# Tuning a minibinder against a DUF4440 domain-containing protein

The starting design is a 67-residue helical minibinder that lays its third helix across a DUF4440 domain-containing protein from Pseudomonadota.

Target sequence: MDELLAELTALESELHHPGRAFARPRLERLLHPEFHEVGRSGRRYAREVVIDFLASAAARPAVVASGHRLQPLADGWALLHYRSEEVAADGVRLNPALRCSLWARTGEGWQLYYHQGTPEAG

Starting binder: MTPEDFYDMDADERRRFIRRLAKADPRLAAQLQYIFDYFRGNPALFIKNPAVQKFMSRVQEQYDKLQ

Predicted starting complex, target first:
Amino acid sequence: MDELLAELTALESELHHPGRAFARPRLERLLHPEFHEVGRSGRRYAREVVIDFLASAAARPAVVASGHRLQPLADGWALLHYRSEEVAADGVRLNPALRCSLWARTGEGWQLYYHQGTPEAG
Amino acid sequence: MTPEDFYDMDADERRRFIRRLAKADPRLAAQLQYIFDYFRGNPALFIKNPAVQKFMSRVQEQYDKLQ
């Protein structure tokens, strides 16, 4: 559904907001209790490590995300696929990645269950 | 230690540093690993970021406790 795609894209984009520390309660609502991610580095990161980073005041690069595609799996489960790039201070686009986010609907609303970013091949 | 000092370590030095830090503060060590990995493809953001500089000061404080 176009509405679900828009909703999950908005939630995903909220997590990309540069230069703003998240309130920890908001992050705890958005990230499923069993959340983890595999980053472009190939490492797994636990939920608490990701929350600690997103709640920090560290400035993050602007992210341009595109090509969002929703893949519903079951009632209350969907994959959101998209491409991302970072934008440097001089406007240069860097570090393209293909991304997949597994979203789960719970009593807290939609929560991010799993995220994977893979460096895009040339 | 500055972000630049950490960035300029070779991979083995960074790995040893993080493993040693984890003996004192495993959550802080995991956070350092995440932050470095996050900014690796854009070293200017790691090196010149005031919040990363502050974070590295906190890392240094915990690392010094390993004496």

On that helix, binder Tyr34 rests against target Tyr45, Val49, Val50 and Phe53 and hydrogen bonds to target Glu37. Binder Ile35, Tyr38 and Phe39 gather around the same phenylalanine, while binder Arg27 and Asp37 form salt bridges with target Asp52 and Arg43, respectively. Beyond the helix, the binder reaches the target's loop residues Ala58 to Pro61 and Asn95.

Every structure and every effect on binding here is computed by a predictive model, not measured. Each mutant makes its substitutions in the running best, the top binder design up to that point.

1. What does p.Asn49Tyr do in the loop after the binder's fourth helix? It is predicted to be deleterious. The tyrosine keeps a hydrogen bond to the backbone of target Ala59 and adds packing there, while binder Phe39 shifts from target Phe53 to Pro61. That shift may cost more than the new ring contributes, and the starting design stays.

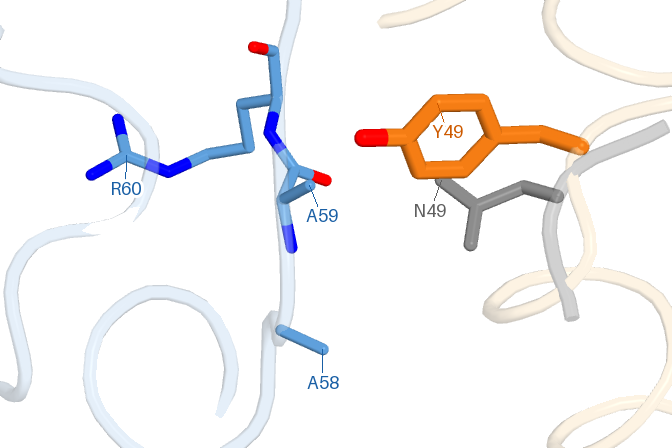
The p.Asn49Tyr site, with the old side chain in gray, the new one in orange, and target Ala58, Ala59 and Arg60 in blue. Throughout, dashed lines are the polar contacts of just the one model drawn; the text counts only contacts that most of the models share.

2. How does p.Asn42His fare in the loop after the third helix? Predicted affinity rises sharply, making this the running best. The asparagine only grazes target Glu86, Leu94 and Asn95, whereas histidine nestles against target Pro61, Glu86, Ala88 and Leu94 and hydrogen bonds to Glu86. A polar ring seems well suited to a patch that combines nonpolar side chains with a carboxylate.

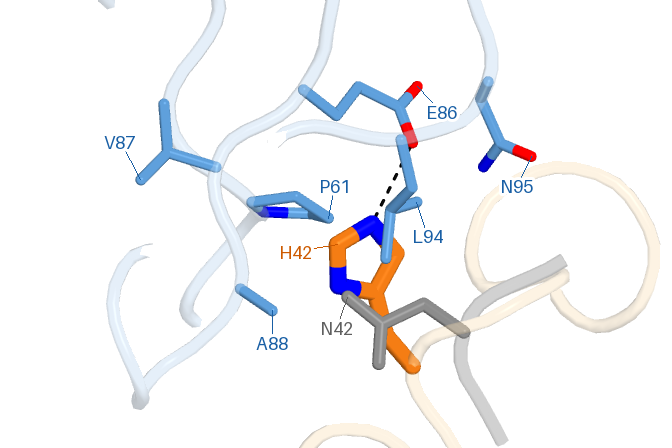
The p.Asn42His substitution among target Pro61, Glu86, Ala88, Leu94 and Asn95.

3. What about two tyrosines, p.Arg40Tyr/p.Leu45Tyr, in that loop and the fourth helix? The pair is predicted to be neutral and is not kept. Binder Tyr40 replaces a like-charge encounter with target Arg40 by packing against it, and binder Tyr45 extends its reach to target Ala59 and Ala89. However, binder Asp37 loses its salt bridge to target Arg43, so gains and losses may cancel.

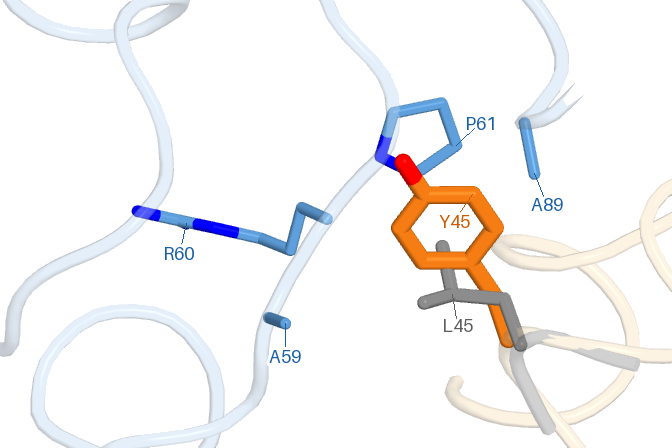
The p.Leu45Tyr substitution beside target Ala59, Arg60, Pro61 and Ala89.

4. What happens when p.Ile35Lys/p.Tyr38Glu puts two charges on the third helix? Predicted affinity holds about level, and the running best is unchanged. Both new side chains still touch target Phe53, although binder Glu38 gives up target Arg60 and Pro61 and sits near the like-charged target Glu37. The methylene groups of lysine and glutamate may supply enough packing at these positions.

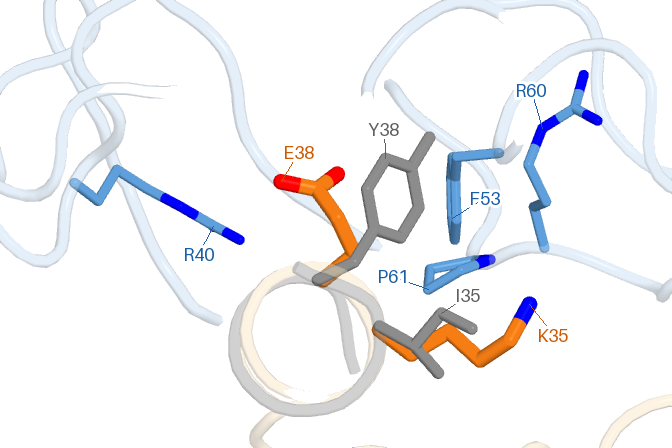
The p.Ile35Lys/p.Tyr38Glu pair with target Arg40, Phe53, Arg60 and Pro61.

5. How does p.Ile35Thr/p.Arg40Glu, spanning the third helix and the following loop, compare? It outperforms the running best in silico and takes its place. Threonine touches target Phe53 as isoleucine did. At binder position 40, reversing the charge turns a likely repulsion from target Arg40 into a salt bridge, while the backbone hydrogen bond to target Asn95 remains. That is a plausible explanation, though this mutant alone cannot separate the two substitutions.

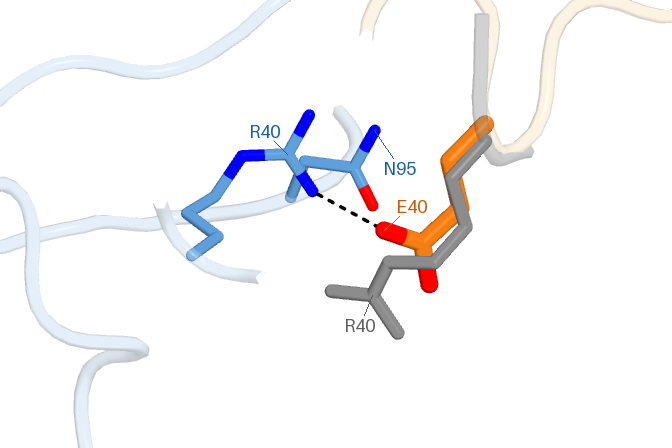
The p.Arg40Glu substitution next to target Arg40 and Asn95.

6. What does a larger ring, p.Tyr34Trp, do on the third helix? Predicted affinity falls steeply. Tryptophan packs against the same target residues as tyrosine but loses the hydrogen bond to target Glu37, and binder Asp37 stops packing against target Tyr45. The missing hydroxyl, the added bulk or both could be responsible.

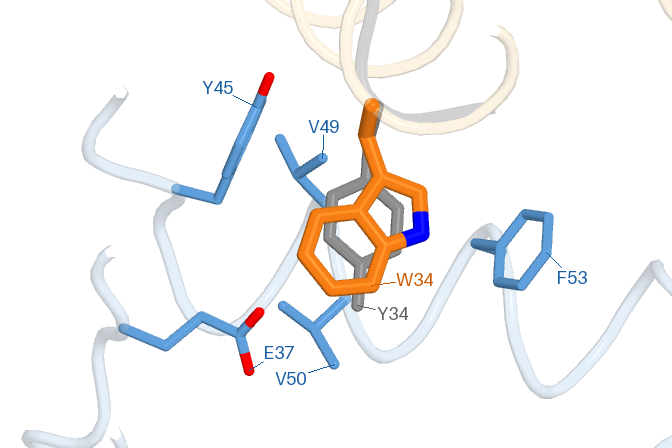
The p.Tyr34Trp substitution among target Glu37, Tyr45, Val49, Val50 and Phe53.

7. What follows from p.Ala30Phe/p.His42Leu, which makes the third helix and its loop more hydrophobic? The mutant underperforms by a wide margin in silico. Binder Phe30 adds target Tyr45 to the existing Val49 contact. Binder Leu42 covers the histidine's patch but cannot hydrogen bond to target Glu86, and the salt bridge to target Arg40 disappears too. Extra nonpolar contact apparently does not repay these polar losses.

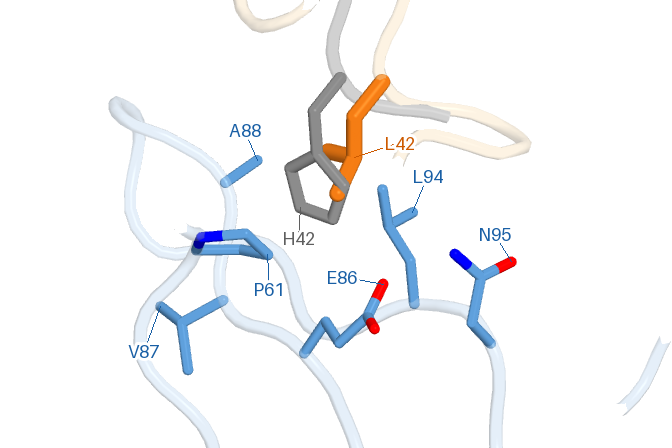
The p.His42Leu substitution facing target Pro61, Glu86, Ala88 and Leu94.

8. How about shortening two side chains with p.Tyr34Val/p.Glu40Asp? This is predicted to be strongly deleterious. On the helix, valine no longer reaches target Glu37 or Val50. In the loop, aspartate keeps the negative charge but, one methylene shorter, misses the salt bridge to target Arg40. Lost reach at either position could explain the result.

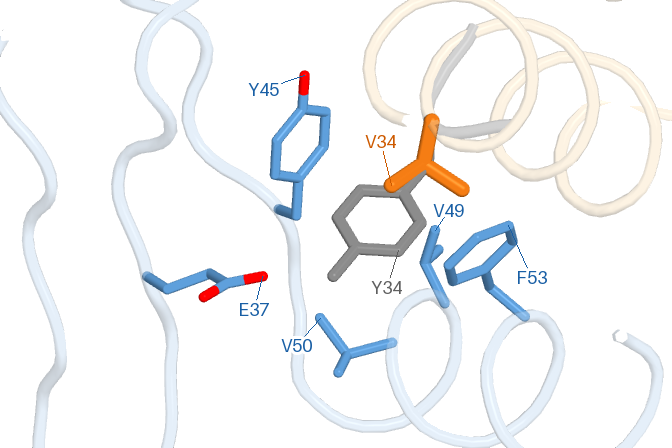
The p.Tyr34Val substitution with target Glu37, Tyr45, Val49, Val50 and Phe53.

9. What if p.Gly41Met adds a side chain to the same loop? Predicted affinity drops a long way. Glycine hardly meets target Leu94, and methionine does gain contact with target Asn95. Next door, however, binder Glu40 loses both its salt bridge to target Arg40 and its backbone hydrogen bond to target Asn95. Glycine may permit a backbone shape that positions its neighbors.

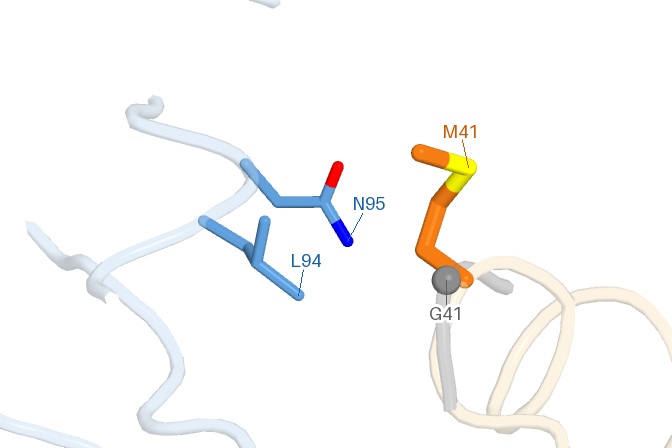
The p.Gly41Met substitution near target Leu94 and Asn95.

10. What does restoring the original helix residue with p.Thr35Ile show? The reversal is predicted to be neutral, so threonine stays. Either side chain lies against target Phe53. Since undoing this half of mutant 5 changes little, that earlier gain can reasonably be assigned to p.Arg40Glu.

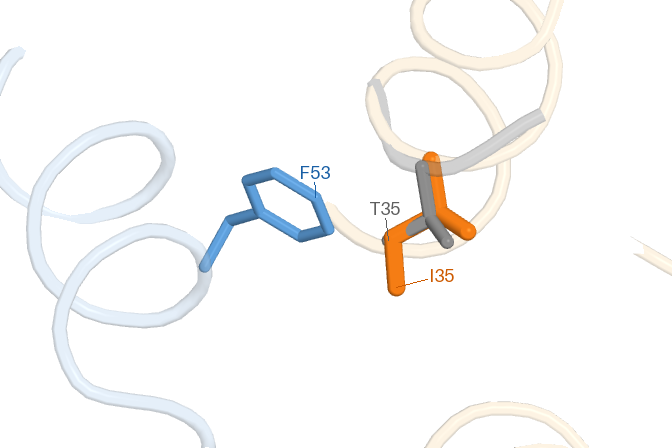
The p.Thr35Ile substitution beside target Phe53.

11. How does the third helix respond to p.Tyr34Lys/p.Tyr38Ser? The mutant underperforms severely in silico. Its placement on the target is too uncertain for new contacts to be described. The two tyrosines had together covered target residues including Glu37, Tyr45, Phe53 and Pro61, so removing both rings plausibly takes away much of what seats the helix.

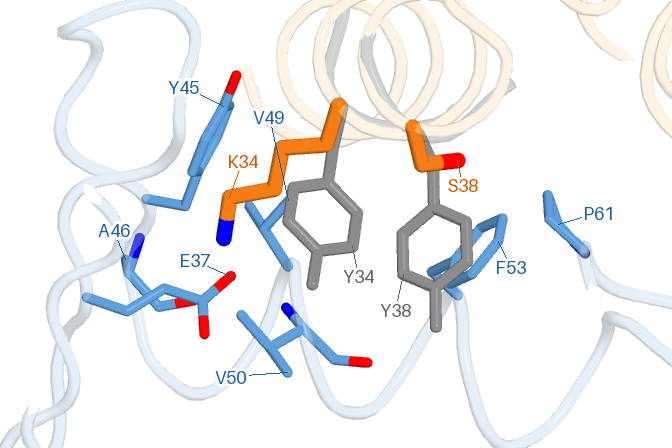
The p.Tyr34Lys/p.Tyr38Ser mutant laid onto the earlier design's pose, with target Glu37, Tyr45, Val49, Phe53 and Pro61.

12. What does an amide do in place of the phenol in p.Tyr34Gln? It is predicted to be highly deleterious. Glutamine preserves the hydrogen bond to target Glu37 but loses packing against that residue and target Val49, and binder Phe39 leaves target Phe53. Taken with the tryptophan mutant, this suggests that the site needs tyrosine's ring and hydroxyl together.

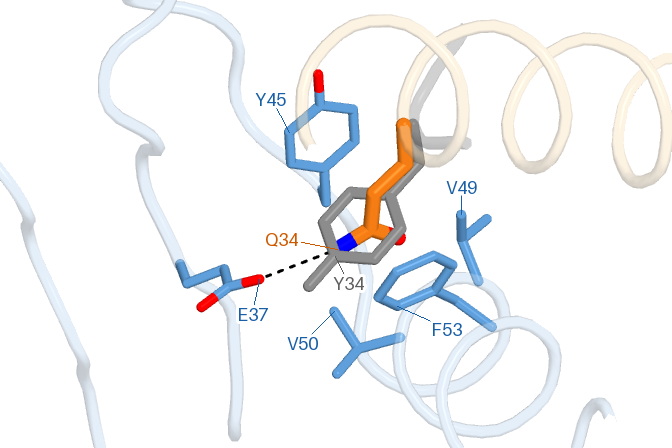
The p.Tyr34Gln substitution amid target Glu37, Tyr45, Val49, Val50 and Phe53.

13. What comes of p.Phe39Ile at the end of the third helix? Predicted affinity falls. Phenylalanine spans target Phe53 and Pro61, whereas isoleucine merely brushes target Ala59, and binder Asn49 loses its hydrogen bond to that alanine's backbone. The branched side chain is hydrophobic but seems too short to bridge the gap.

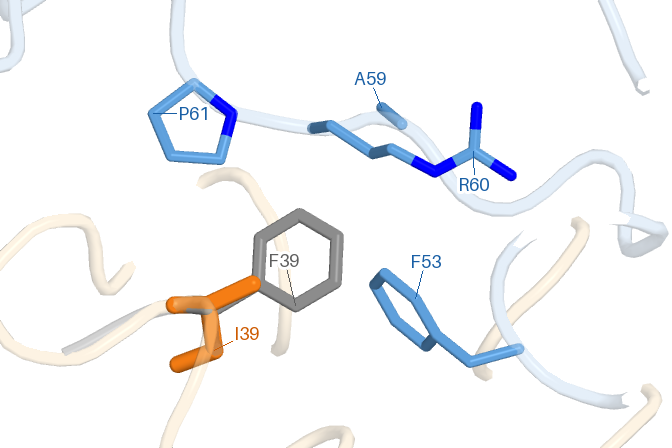
The p.Phe39Ile substitution with target Phe53, Ala59, Arg60 and Pro61.

14. How does p.Arg27Leu/p.Gln31Val, earlier in that helix, turn out? The pair is predicted to be beneficial and becomes the running best. Leucine gives up the salt bridge to target Asp52 but removes a positive charge near target Arg24, and it keeps contact with target Glu48. Valine drops glutamine's contact with target Asp52, and both new residues settle against target Val49. Better nonpolar packing and less repulsion may both contribute, with neither substitution tested alone.

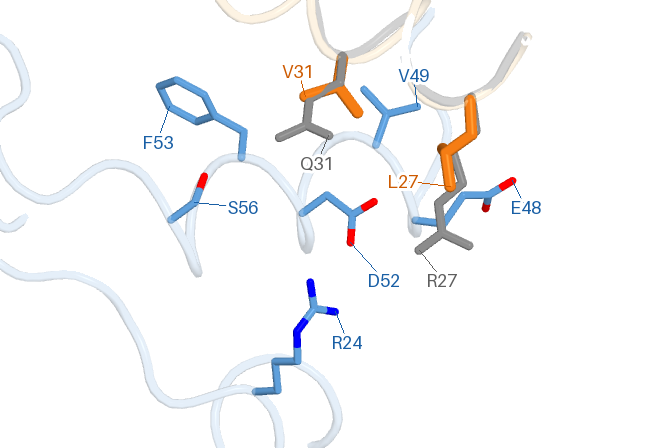
The p.Arg27Leu/p.Gln31Val pair opposite target Arg24, Glu48, Val49 and Asp52.

15. What is the effect of p.His42Glu in the loop after the third helix? There is a large fall in predicted affinity. Of the histidine's partners, glutamate retains only target Leu94, losing Pro61, Ala88 and the hydrogen bond to Glu86. The salt bridge to target Arg40 also breaks. Repulsion from target Glu86 probably unsettles the loop.

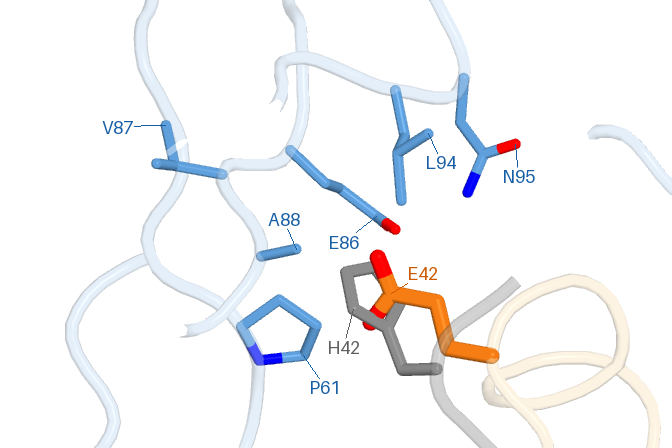
The p.His42Glu substitution near target Pro61, Glu86, Ala88 and Leu94.

16. Where does p.Asp37Tyr/p.Phe39Tyr, on the third helix, leave the design? It underperforms in silico. Binder Tyr39 keeps the phenylalanine's packing and adds a hydrogen bond to the backbone of target Ala59. Binder Tyr37 touches only target Ser41, forfeiting the salt bridge to target Arg43 and the hydrogen bond to target Tyr45. Those losses look like the likelier cause, although the substitutions are not separated.

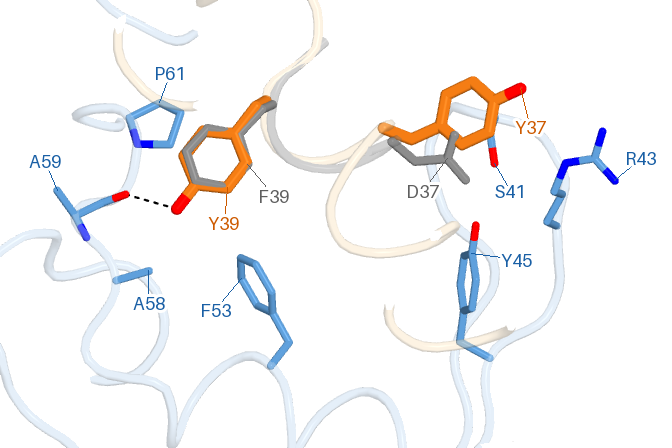
The p.Asp37Tyr/p.Phe39Tyr pair with target Ser41, Arg43, Tyr45, Phe53 and Ala59.

17. And p.Asp37Glu/p.Phe39Ile at the same positions? This combination is predicted to be strongly deleterious. Binder Glu37 gains hydrogen bonds to target Arg40 and Ser41 but lacks the salt bridge to target Arg43, and binder Glu40 loses its own to target Arg40. Isoleucine again gives up the phenylalanine's packing. The new hydrogen bonds apparently cannot cover these losses.

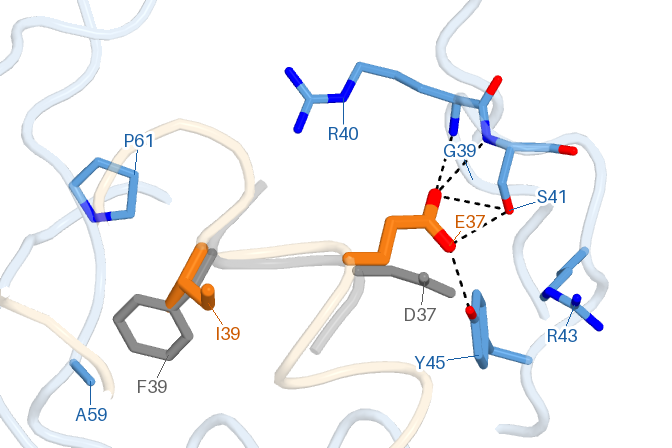
The p.Asp37Glu/p.Phe39Ile pair beside target Arg40, Ser41, Arg43, Tyr45 and Ala59.

18. What does p.Tyr34Arg/p.Asp37Glu do to the same helix face? Predicted affinity falls sharply. Arginine forms a salt bridge with target Glu37 but leaves target Val49 and Val50. Binder Glu37 bonds to target Arg40 and Ser41 as before, and the salt bridges to target Arg40 and Arg43 again vanish. A charge pair seems a poor exchange for tyrosine's fit, though either substitution may contribute.

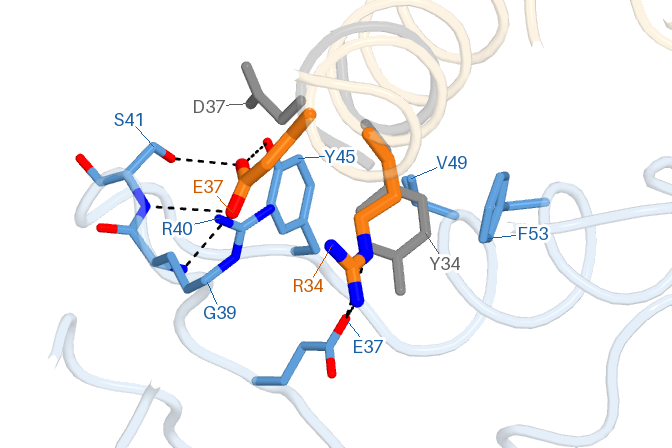
The p.Tyr34Arg/p.Asp37Glu pair among target Glu37, Arg40, Ser41, Tyr45 and Phe53.

The overall best is mutant 14, which carries p.Arg27Leu/p.Gln31Val/p.Ile35Thr/p.Arg40Glu/p.Asn42His. It far outperforms the starting design in silico, and its interface is predicted with confidence.

Final binder: MTPEDFYDMDADERRRFIRRLAKADPLLAAVLQYTFDYFEGHPALFIKNPAVQKFMSRVQEQYDKLQ

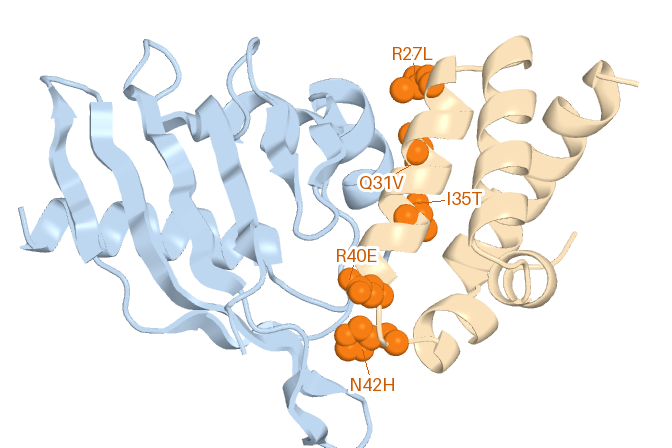
The final complex, with the target in pale blue, the binder in pale orange, and side chains that differ from the start as orange spheres.

For this target, the predictions favor a helix anchored by binder Tyr34, with its ring against target Tyr45, Val49, Val50 and Phe53 and its hydroxyl bonded to target Glu37. They also favor phenylalanine at binder position 39, spanning target Phe53 and Pro61, and a nonpolar pair at binder positions 27 and 31 over target Val49. Aspartate appears to suit binder position 37, opposite target Arg43, although it is only replaced alongside other substitutions.

In the following binder loop, the preferred residues are Glu40 to pair with target Arg40, Gly41 beside it, and His42 to combine packing with a hydrogen bond to target Glu86. Binder position 35 is tolerant. The predictions argue against replacing binder Tyr34, adding bulk at binder Gly41, placing like charges opposite target Arg40 or Glu86, and adding contacts at the expense of these well-placed polar ones.